A lone tryptophan, set in a strand near a group of leucines, marked the binding site on the target, a zinc finger DksA/TraR C4-type domain-containing protein. The binder was a nanobody (VHH) of 121 residues. Every structure and binding outcome described here was computed, not measured.

Target sequence: MLDKQKIKDKLEKERDMLLEELRDMGKLNSETGEWEATPEELDFPQSDQNDMADRFEDFEAKSSMLKTLEPRLQNILKALKSINKESFGRCEVCKKDIELARMDANPAARTCKKHLEN

Starting nanobody: EVQLVESGGGLVQPGGSLRLSCAASGFYFIYYDMYWVRQAPGKGLEWVSEIELMGDDTKYPDSVKGRFTISRDNAKNTLYLQMNSLRPEDTAVYYCAKGEPGSDWGQYDYRGQGTLVTVSS

The predicted pose of the binder on its target:
């Protein structure tokens, strides 16, 4: 039997951690709903190639991490949106209960092991 | 810090219309359910409308269904309530409220100061 409050607590904790990571790397564009990487500022007198290369690598690393983290945030929010619905915890493909161990490990799971998708 | 500032209330005749606004700050507005609640003189809080995070999914009690429309402008962090066909029983202080995703209907963790709507001839 699913413990919905425990699952909700895990989802909220993961959401908050993801938002902290996203805030460190970029900012939310409220018009598009997408996170955009923010490059570090450089002082204008520091124009050597090492400073520019470091800024470029930092921007690319942040952009790559945002593309990894944004989909996970969306899955968490979708799970939270649906947690009080009677269909929560049932596989979207076969409509059977998702395995308890799978829900414990991934509280945002929408499919059972037989129909694996996040 | 979370801030919700309601505006647009006033005196209106029965059958009239008003549009309430709520300016939100201090949180990522798009990721939270938002609500309008109201309190008539001498009565408790009554849920009036809900709009879910990121979407257009809206809910209304029978008392206002078909007359009130909740909406949000995520780019401006602003929540709206269009109130049509107003009745004397709609007289209340109206509050904008921030919800927590996945909570039961009408649960919220912060509420603004309110704006007074008076429907009287």
């Amino acid at each position: 039997m699913l413990d919905k409050q425990k699952i909700k607590d895990k989802l909220e904790k993961e959401r908050d951690m993801l938002l902290e990571e996203l805030r460190d790397m970029g900012k939310l564009n409220s018009e598009t709903g997408e996170w955009e990487a923010t490059p570090e500022e450089l002082d204008f007198p520091q124009s050597d190639q090492n400073d520019m290369a470091d800024r470029f690598e930092d921007f690319e690393a942040k952009s790559s991490m945002l593309k990894t983290l944004e989909p996970r945030l969306q899955n968490i929010l979708k799970a939270l949106k649906s947690i009080n619905k009677e269909s929560f915890g049932r596989c979207e493909v076969c409509k059977k209960d998702i395995e308890l161990a799978r829900m414990d490990a991934n509280p945002a799971a929408r499919t059972c092991k037989k129909h694996l998708e996040n | 810090e979370v801030q919700l500032v309601e505006s647009g209330g006033g005196l209106v005749q029965p059958g009239g219309s008003l549009r309430l606004s709520c300016a939100a700050s201090g949180f990522y507005f798009i990721y939270y359910d938002m609500y309008w609640v109201r309190q008539a003189p001498g009565k408790g809080l009554e849920w009036v409308s809900e709009i879910e995070l990121m979407g257009d999914d809206t809910k209304y009690p029978d008392s206002v269904k078909g007359r009130f429309t909740i909406s949000r402008d995520n780019a401006k962090n602003t929540l709206y309530l269009q109130m049509n066909s107003l009745r004397p029983e709609d007289t209340a202080v109206y509050y904008c409220a921030k919800g927590e995703p996945g909570s039961d209907w009408g649960q919220y963790d912060y509420r603004g100061q309110g704006t007074l709507v008076t429907v009287s001839s």

Residues are numbered sequentially along each chain, not by an antibody scheme. In the starting model, the binder's Tyr28 and Tyr31, in the CDR1 loop, met that tryptophan, Trp35. Glu52, Leu53 and Asp57 of CDR2 faced the target helix bearing Leu77 and Lys81. CDR3 reached the target's Arg15, Leu80 and Asn84, while framework residue Ala75 touched a target loop at Ser30 and Glu31. Each variant was made by changing the best design so far and was compared with it.

## Variant 1: Tyr28→Asp + Leu53→Val

The binder's Tyr28 had rested against target Leu28 and Trp35, and its Leu53 against target Leu77 and Lys81. Here the two changes lowered predicted binding, and the starting design stayed. The variant could not be placed reliably, so its contacts were unknown. A carboxylate facing nonpolar side chains and the shorter reach of valine were both plausible costs.

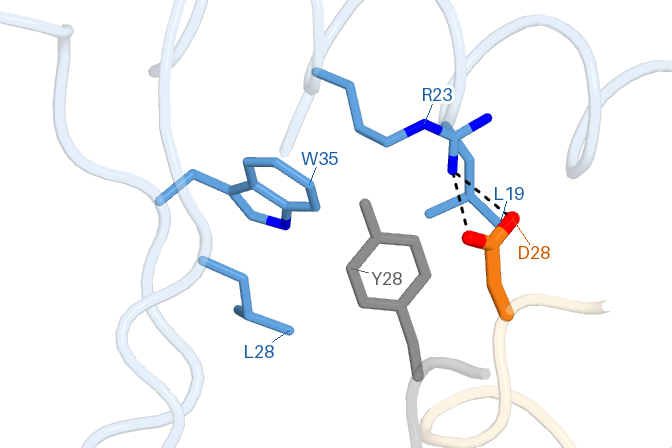
Tyr28→Asp, with the old side chain in gray, the new one in orange, and target Leu19, Arg23, Leu28 and Trp35 in blue. Throughout, dashed lines are the polar contacts of just the one model drawn; the text follows the consensus of the predictions, so the two can differ.

## Variant 2: Asp57→Glu + Glu100→Asp

Both binder acids had formed salt bridges, Asp57 with target Lys81 and Glu100 with target Arg15, although Glu100 also lay near the target's like-charged Glu12. Seemingly, this variant's predicted affinity was lower than that of the starting design, and it was dropped. No dependable binding geometry emerged. Since both charges were preserved, the altered side-chain lengths may have misaligned one or both bridges.

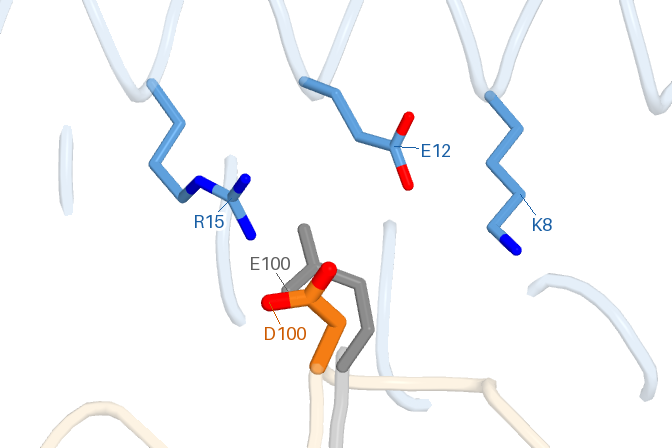
Glu100→Asp beside target Lys8, Glu12 and Arg15.

## Variant 3: Tyr31→Phe + Ser103→Leu

The binder's Tyr31 had nestled among target Leu19, Leu28, Leu73 and Leu77 and hydrogen-bonded to Trp35. Ser103, in CDR3, had only grazed target Lys8 and Asn84. With these changes on the binder, predicted affinity decreased, and neither was kept. The bound arrangement was uncertain. Phenylalanine retains the ring but lacks the hydroxyl, so a lost hydrogen bond was one possible cause, and added bulk at position 103 another.

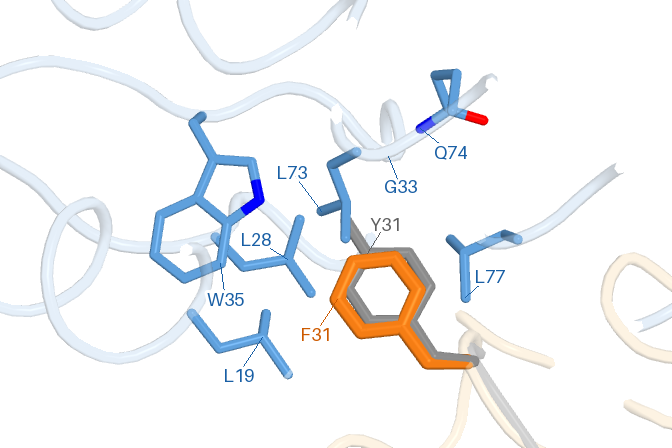
Tyr31→Phe, overlaid on the earlier design's pose, among target Leu19, Leu28, Trp35, Leu73 and Leu77.

## Variant 4: Tyr31→Phe + Asp57→Glu

This pair removed the hydroxyl from Tyr31, the hydrogen-bond partner of target Trp35, and lengthened the acid that had bridged to target Lys81. Here the changes reduced modelled binding, leaving the starting design in place. The model offered no trustworthy contacts. Each change had now lost ground with two different partners, which cast suspicion on both without isolating either.

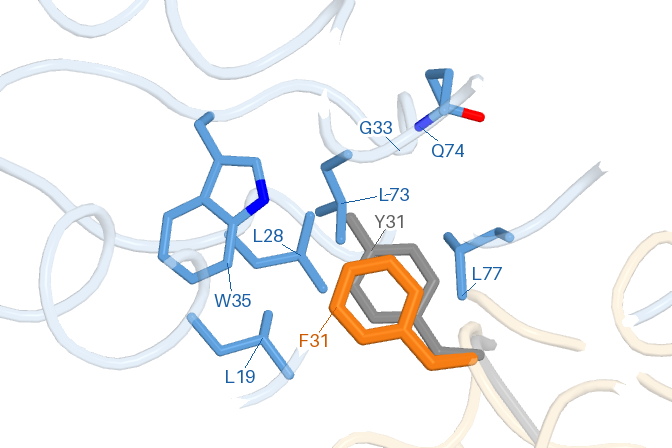
Tyr31→Phe, laid onto the earlier design's pose, with target Trp35 and the surrounding leucines.

## Variant 5: Leu53→Phe + Gly106→Glu

Leu53 of CDR2 had leaned on target Leu77 and Lys81, whereas Gly106 of CDR3 had made no lasting contact. This variant's predicted affinity appeared far higher than that of the starting design, and it became the best design so far.

Phe53 kept both neighbours, reached target Leu80 as well, and made a backbone hydrogen bond with Lys81. Glu106 found no steady partner. Elsewhere, the binder's Tyr31 gained a backbone hydrogen bond with target Arg15, and its Tyr32 settled against Arg15 and hydrogen-bonded to Asp16. In CDR3, Glu100 left both its salt bridge with target Arg15 and its unfavorable neighbour Glu12, and Gly102 lost a backbone hydrogen bond with target Asn84. Fuller coverage of the helix's nonpolar face by the aromatic ring was the likeliest explanation, though an indirect contribution from Glu106 remained possible.

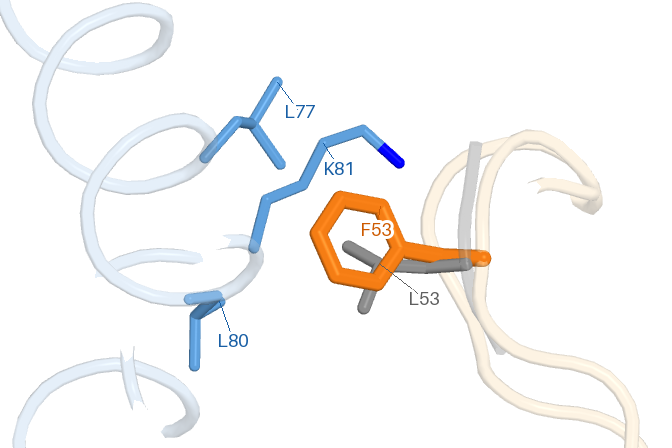
Leu53→Phe against target Leu77, Leu80 and Lys81, with the old binder laid onto the new pose.

## Variant 6: Tyr28→Met + Pro101→Gln

In the updated model, the binder's Tyr28 had touched target Leu19, Arg23, Leu28 and Trp35, and Pro101 of CDR3 had lain against target Glu12 and Lys13. With both replaced, computed affinity decreased sharply, and the variant was set aside. Its position on the target was unresolved. Flexible methionine may have been a poor substitute for a flat ring, and removing proline may have loosened CDR3.

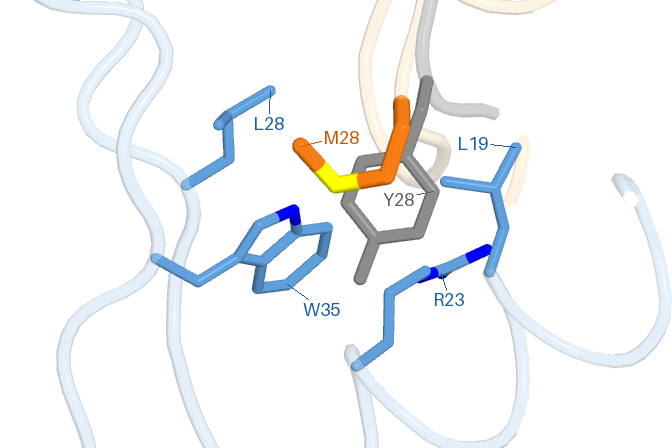
Tyr28→Met near target Leu19, Arg23, Leu28 and Trp35.

## Variant 7: Asp104→Gly + Trp105→Phe

Neither of these adjacent CDR3 residues had touched the target consistently. Here the changes raised predicted binding, and both were carried forward. Gly104 and Phe105 made no stable contact either, so the contacts did not explain the gain. An effect on the loop's shape or charge was conceivable.

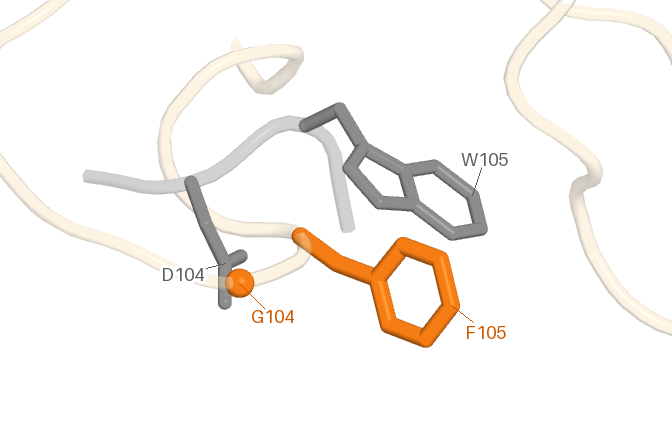
Asp104→Gly + Trp105→Phe, with no target residue near enough to be drawn.

## Variant 8: Phe53→Asp + Gly102→Lys

The binder's Phe53 had covered target Leu77, Leu80 and Lys81, and its Gly102 had by now formed backbone hydrogen bonds with target Gln5 and Asp9. Seemingly, this variant's modelled affinity was far lower than that of the best design so far, and it was discarded. No credible complex was predicted. Burying a charge against leucines is costly, which probably outweighed any attraction to Lys81. Lysine may also have disturbed a backbone shape that glycine allowed.

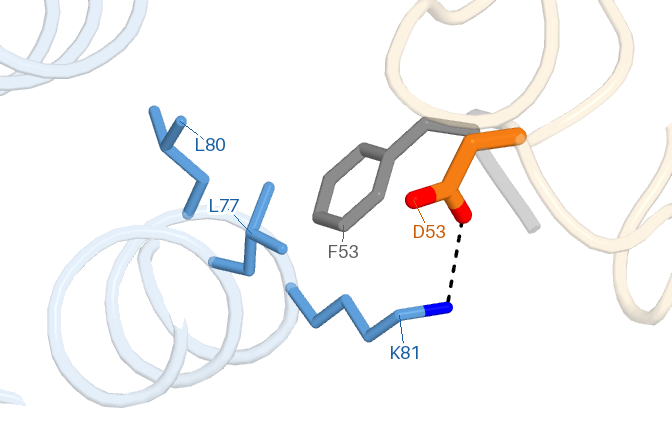
Phe53→Asp facing target Leu77, Leu80 and Lys81.

## Variant 9: Tyr32→Gln + Glu100→Arg

Tyr32 of CDR1 had lain along target Arg15, Asp16 and Leu19, with a hydrogen bond to Asp16. The binder's Glu100 had merely brushed target Glu12. With this pair on the binder, predicted affinity decreased greatly, and neither change was retained. The new contacts could not be established. Glutamine can hydrogen-bond but lacks the ring's broad surface, and the new arginine may have been repelled by target Arg15.

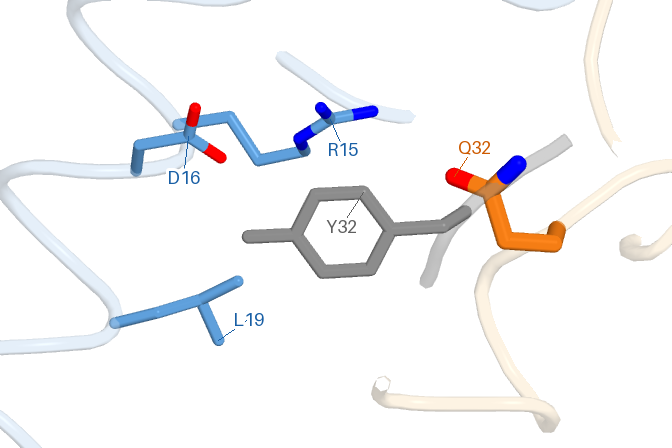
Tyr32→Gln alongside target Arg15, Asp16 and Leu19.

## Variant 10: Tyr28→Phe + Tyr31→Phe

Both CDR1 tyrosines had contacted target Leu19, Leu28 and Trp35, among others, and Tyr31 had supplied the hydrogen bond to Trp35. Here removing their hydroxyls lowered predicted binding steeply, so the tyrosines stayed. The variant had no well-defined placement. Because both rings survived, the result suggested that at least one hydroxyl mattered, with that of Tyr31 the stronger candidate.

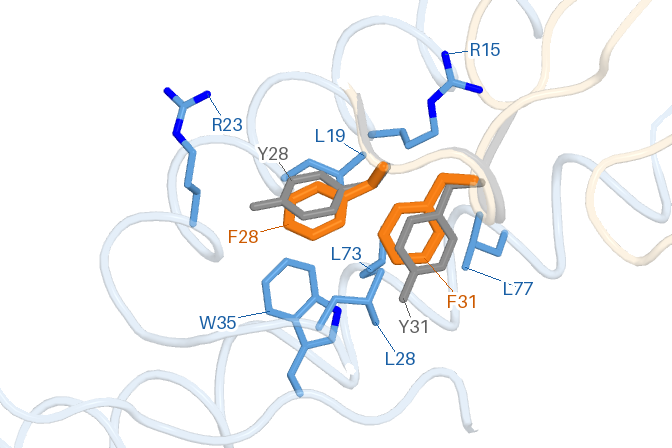
Tyr28→Phe + Tyr31→Phe, overlaid on the earlier design's pose, around target Leu19, Arg23, Leu28 and Trp35.

## Variant 11: Tyr28→Trp + Tyr31→Leu

These changes enlarged the binder ring beside target Arg23 and Trp35 and removed the one that had reached target Leu73 and Leu77. The variant's computed affinity seemed far lower than that of the best design so far, and it went no further. With no reliable structure, the cause was conjecture. Tryptophan may have crowded its site, while leucine offered neither a flat face nor a side-chain hydrogen bond.

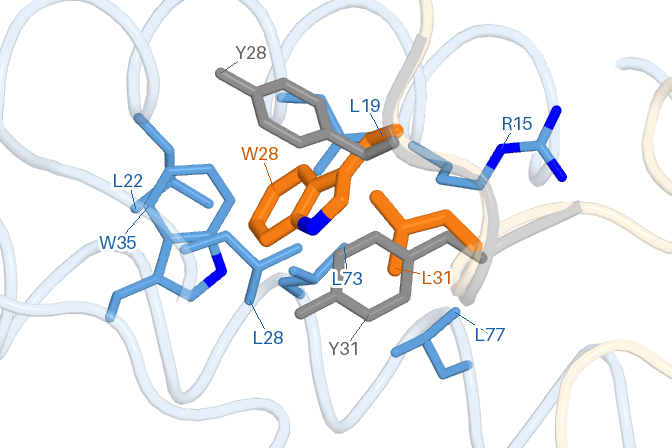
Tyr28→Trp + Tyr31→Leu, laid onto the earlier design's pose, near target Leu19, Leu28, Trp35, Leu73 and Leu77.

## Variant 12: Tyr28→Val + Glu100→Asp

The binder's Tyr28 had spanned target Leu19, Arg23, Leu28 and Trp35, while its Glu100 had scarcely reached target Glu12. With both shortened, predicted affinity decreased by a wide margin, and the pair was rejected.

Val28 still met target Leu19, Arg23 and Trp35 but no longer Leu28, and Asp100 held no steady contact. A new backbone hydrogen bond between binder Gly26 and target Arg23 apparently did not compensate. Valine probably covered too little of the nonpolar patch, although the shorter acid could have shared the blame.

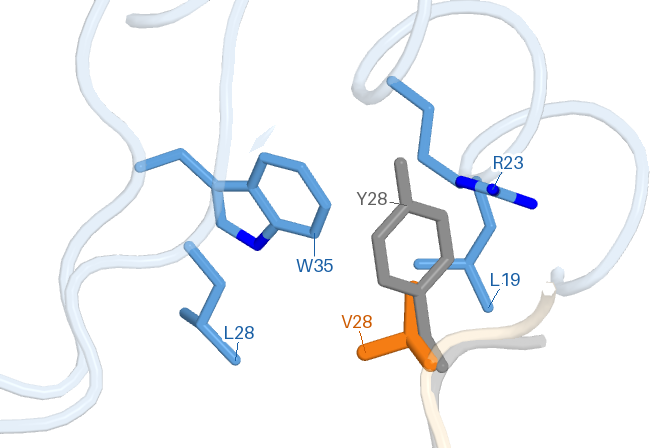
Tyr28→Val with target Leu19, Arg23, Leu28 and Trp35.

## Variant 13: Tyr28→Ile + Phe53→Tyr

The binder's Tyr28 had sat on the patch around target Trp35, and its Phe53 on target Leu77, Leu80 and Lys81. Here the changes cut modelled binding heavily and were not adopted. The prediction settled on no convincing orientation. Isoleucine, branched like valine, may have fitted poorly where a ring had been, and a hydroxyl at position 53 may have lacked a partner among the leucines.

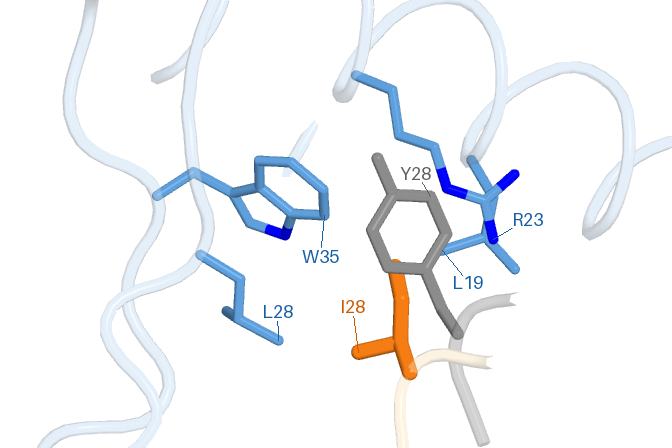
Tyr28→Ile next to target Leu19, Arg23, Leu28 and Trp35.

## Variant 14: Tyr31→Phe + Phe53→Leu

Tyr31 of CDR1 had hydrogen-bonded to target Trp35 from within the leucine cluster, and Phe53 had extended CDR2's reach to target Leu80. Seemingly, this variant's predicted affinity was far below that of the best design so far, which was retained. The complex was too uncertain to interpret, but the pair plausibly weakened the hold of both loops at once.

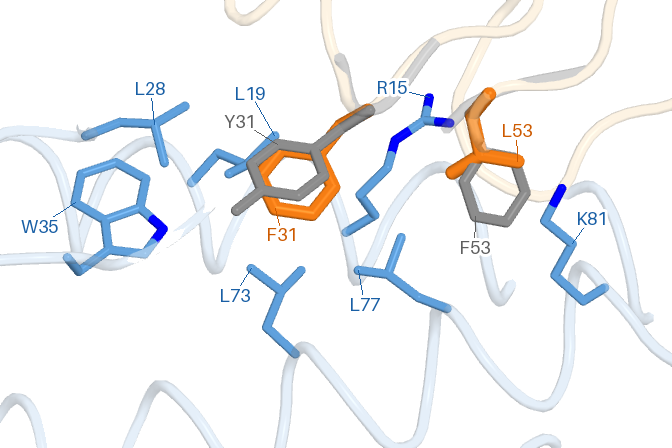
Tyr31→Phe + Phe53→Leu, overlaid on the earlier design's pose, with target Leu19, Trp35, Leu77 and Lys81.

## Variant 15: Tyr31→Ile + Gly102→Ser

The binder's Tyr31 had lain between the target's leucines and Trp35, and its Gly102 had made backbone hydrogen bonds with target Gln5 and Asp9. With these substitutions, expected affinity decreased steeply, and both were abandoned. No clear binding mode was found. As with leucine and phenylalanine, nonpolar character alone seemed insufficient at position 31, though serine may also have restricted CDR3.

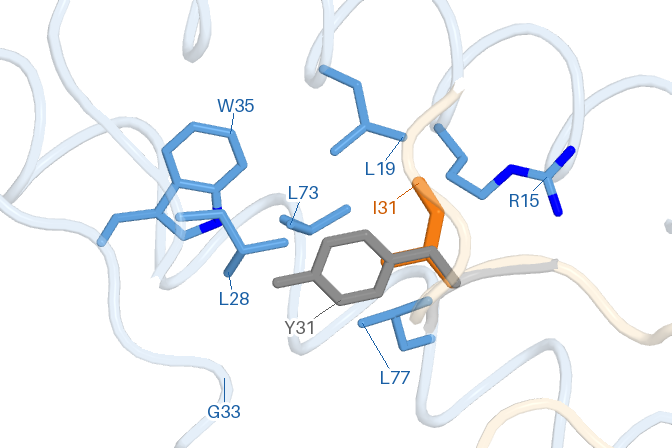
Tyr31→Ile, laid onto the earlier design's pose, among target Leu19, Leu28, Trp35, Leu73 and Leu77.

## Variant 16: Phe53→Leu + Tyr108→Phe

The binder's Phe53 had engaged target Leu77, Leu80 and Lys81, whereas Tyr108 of CDR3 had lacked a regular target partner. Here the changes lowered predicted binding and were not kept.

Leu53 touched target Leu77 and Lys81 but lost Leu80 and the backbone hydrogen bond with Lys81. The binder's Met54 now met target Leu77, and its Asp57 bridged to Lys81. Contacts of binder Tyr31 with target Trp35 and of binder Tyr32 with target Asp16 loosened, while binder Asp33 moved clear of the target's like-charged Glu12. The result supported the value of a ring at position 53, without excluding an effect from position 108.

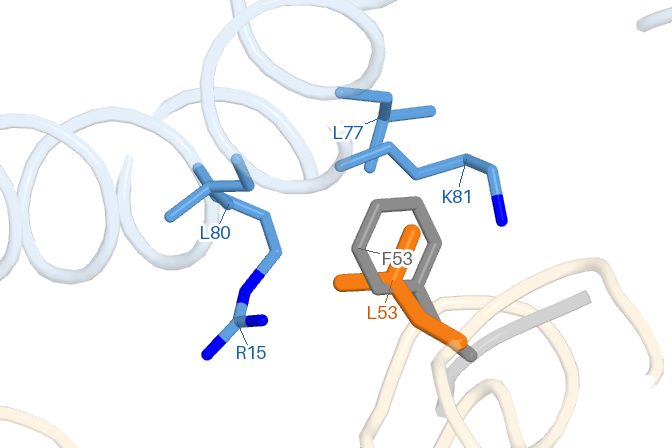
Phe53→Leu with target Arg15, Leu77, Leu80 and Lys81.

## Variant 17: Gly55→Asp + Tyr108→Ala

Neither Gly55 of CDR2 nor Tyr108 of CDR3 had been in sustained contact with the target. This variant's predicted affinity appeared higher than that of the best design so far, and it took that place.

Asp55 lay against target Lys81 and formed a salt bridge with it, while Ala108 stayed unengaged. The binder's Met54 gained contact with target Leu77, and its Glu100 moved against target Glu12 despite their like charges. In CDR1, Tyr28 lost contact with target Arg23, and Tyr31 lost its backbone hydrogen bond with Arg15 and its close packing with Trp35, though the hydrogen bond to Trp35 persisted. The new charge pair was the most direct explanation, but trimming position 108 might also have helped.

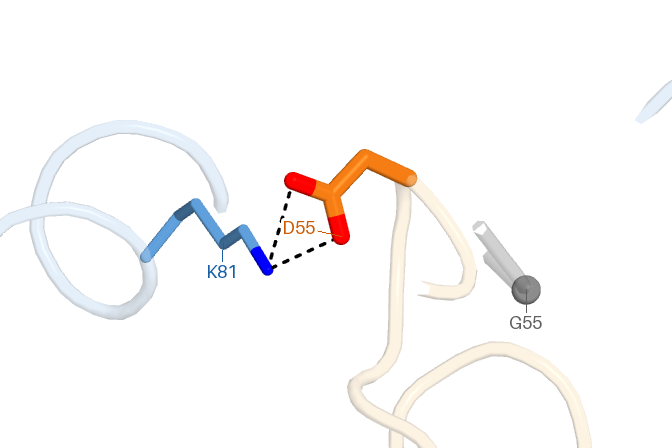
Gly55→Asp beside target Lys81, with the old binder laid onto the new pose.

## Variant 18: Tyr31→Phe + Phe53→Pro

The binder's Tyr31 had touched target Leu19, Leu28, Leu73 and Leu77 and hydrogen-bonded to Trp35, while its Phe53 had covered target Leu77, Leu80 and Lys81. With both changed, modelled affinity decreased greatly, and the variant was dropped.

Phe31 lost the target's Trp35 and Leu73, picking up Gly33 and a backbone hydrogen bond with Arg15. Pro53 made no lasting contact. The binder's Met54 also let go of target Leu77 and Lys81, and its Ile30 of target Leu28. Renewed contacts from binder Tyr28 to target Arg23 and from binder Tyr32 to target Asp16 apparently could not offset CDR2's weakened hold on the helix and the missing bond to Trp35.

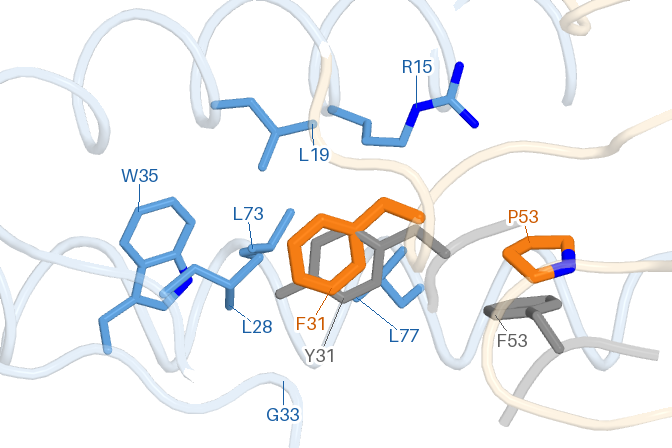
Tyr31→Phe + Phe53→Pro with target Arg15, Leu19, Leu28, Gly33, Trp35, Leu73 and Leu77.

## Variant 19: Pro101→Arg + Ser103→Thr

Both CDR3 residues had hydrogen-bonded to target Lys8, Pro101 through its backbone. Here the changes lowered predicted binding sharply, and neither was carried forward. Arg101 ended up near the target's similarly positive Lys13, Thr103 only skimmed target Glu12, and the binder's Gly102 lost the backbone hydrogen bond it had regained with target Asn84. Charge repulsion and the loss of proline's rigidity may have displaced the loop.

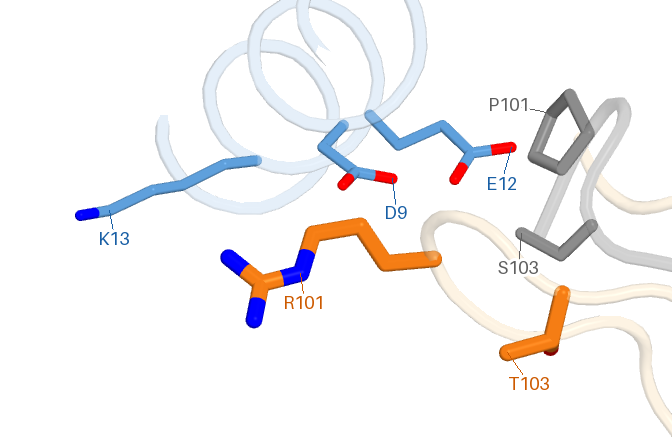
Pro101→Arg + Ser103→Thr near target Asp9, Glu12 and Lys13, with the old binder laid onto the new pose.

## The best design and what the predictions favored

Variant 17 was the best overall, with a confidently modelled interface and far better predicted binding than the start. It carried Leu53→Phe + Gly55→Asp + Asp104→Gly + Trp105→Phe + Gly106→Glu + Tyr108→Ala.

Final nanobody: EVQLVESGGGLVQPGGSLRLSCAASGFYFIYYDMYWVRQAPGKGLEWVSEIEFMDDDTKYPDSVKGRFTISRDNAKNTLYLQMNSLRPEDTAVYYCAKGEPGSGFEQADYRGQGTLVTVSS

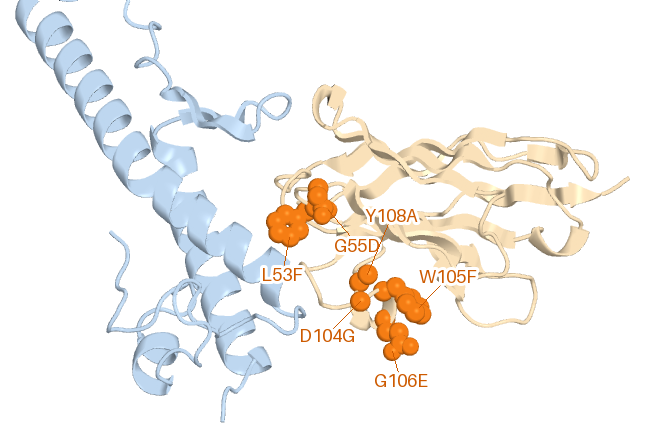
The whole final complex, with the target in pale blue, the binder in pale orange and the side chains that differ from the start as orange spheres.

Because changes always came in pairs, preferences at single positions remained inferences. In CDR1, the predictions favored tyrosine at binder position 28, covering target Leu19, Leu28 and Trp35, and at 31, combining a ring among the target's leucines with a hydrogen bond to Trp35. They also favored keeping binder Tyr32 against target Arg15.

In CDR2, they favored phenylalanine at 53 across target Leu77, Leu80 and Lys81, accompanied by nonpolar Met54 and by acids at 52 and 55 that paired with that lysine. In CDR3, they favored keeping Glu100, bridged to target Arg15, and Pro101, Gly102 and Ser103, which held target Lys8 and Asn84 through hydrogen bonds. This loop's contacts varied between models, however, and its retained changes made no steady contact.

The predictions disfavored replacing the tyrosines at binder positions 28, 31 and 32, putting a smaller or more polar residue at 53, and adding positive charge at 100 to 102. Above all, they favored aromatic rings on the target's leucine-rich surface, a hydrogen-bond partner for its Trp35 and negative charge beside its Lys81.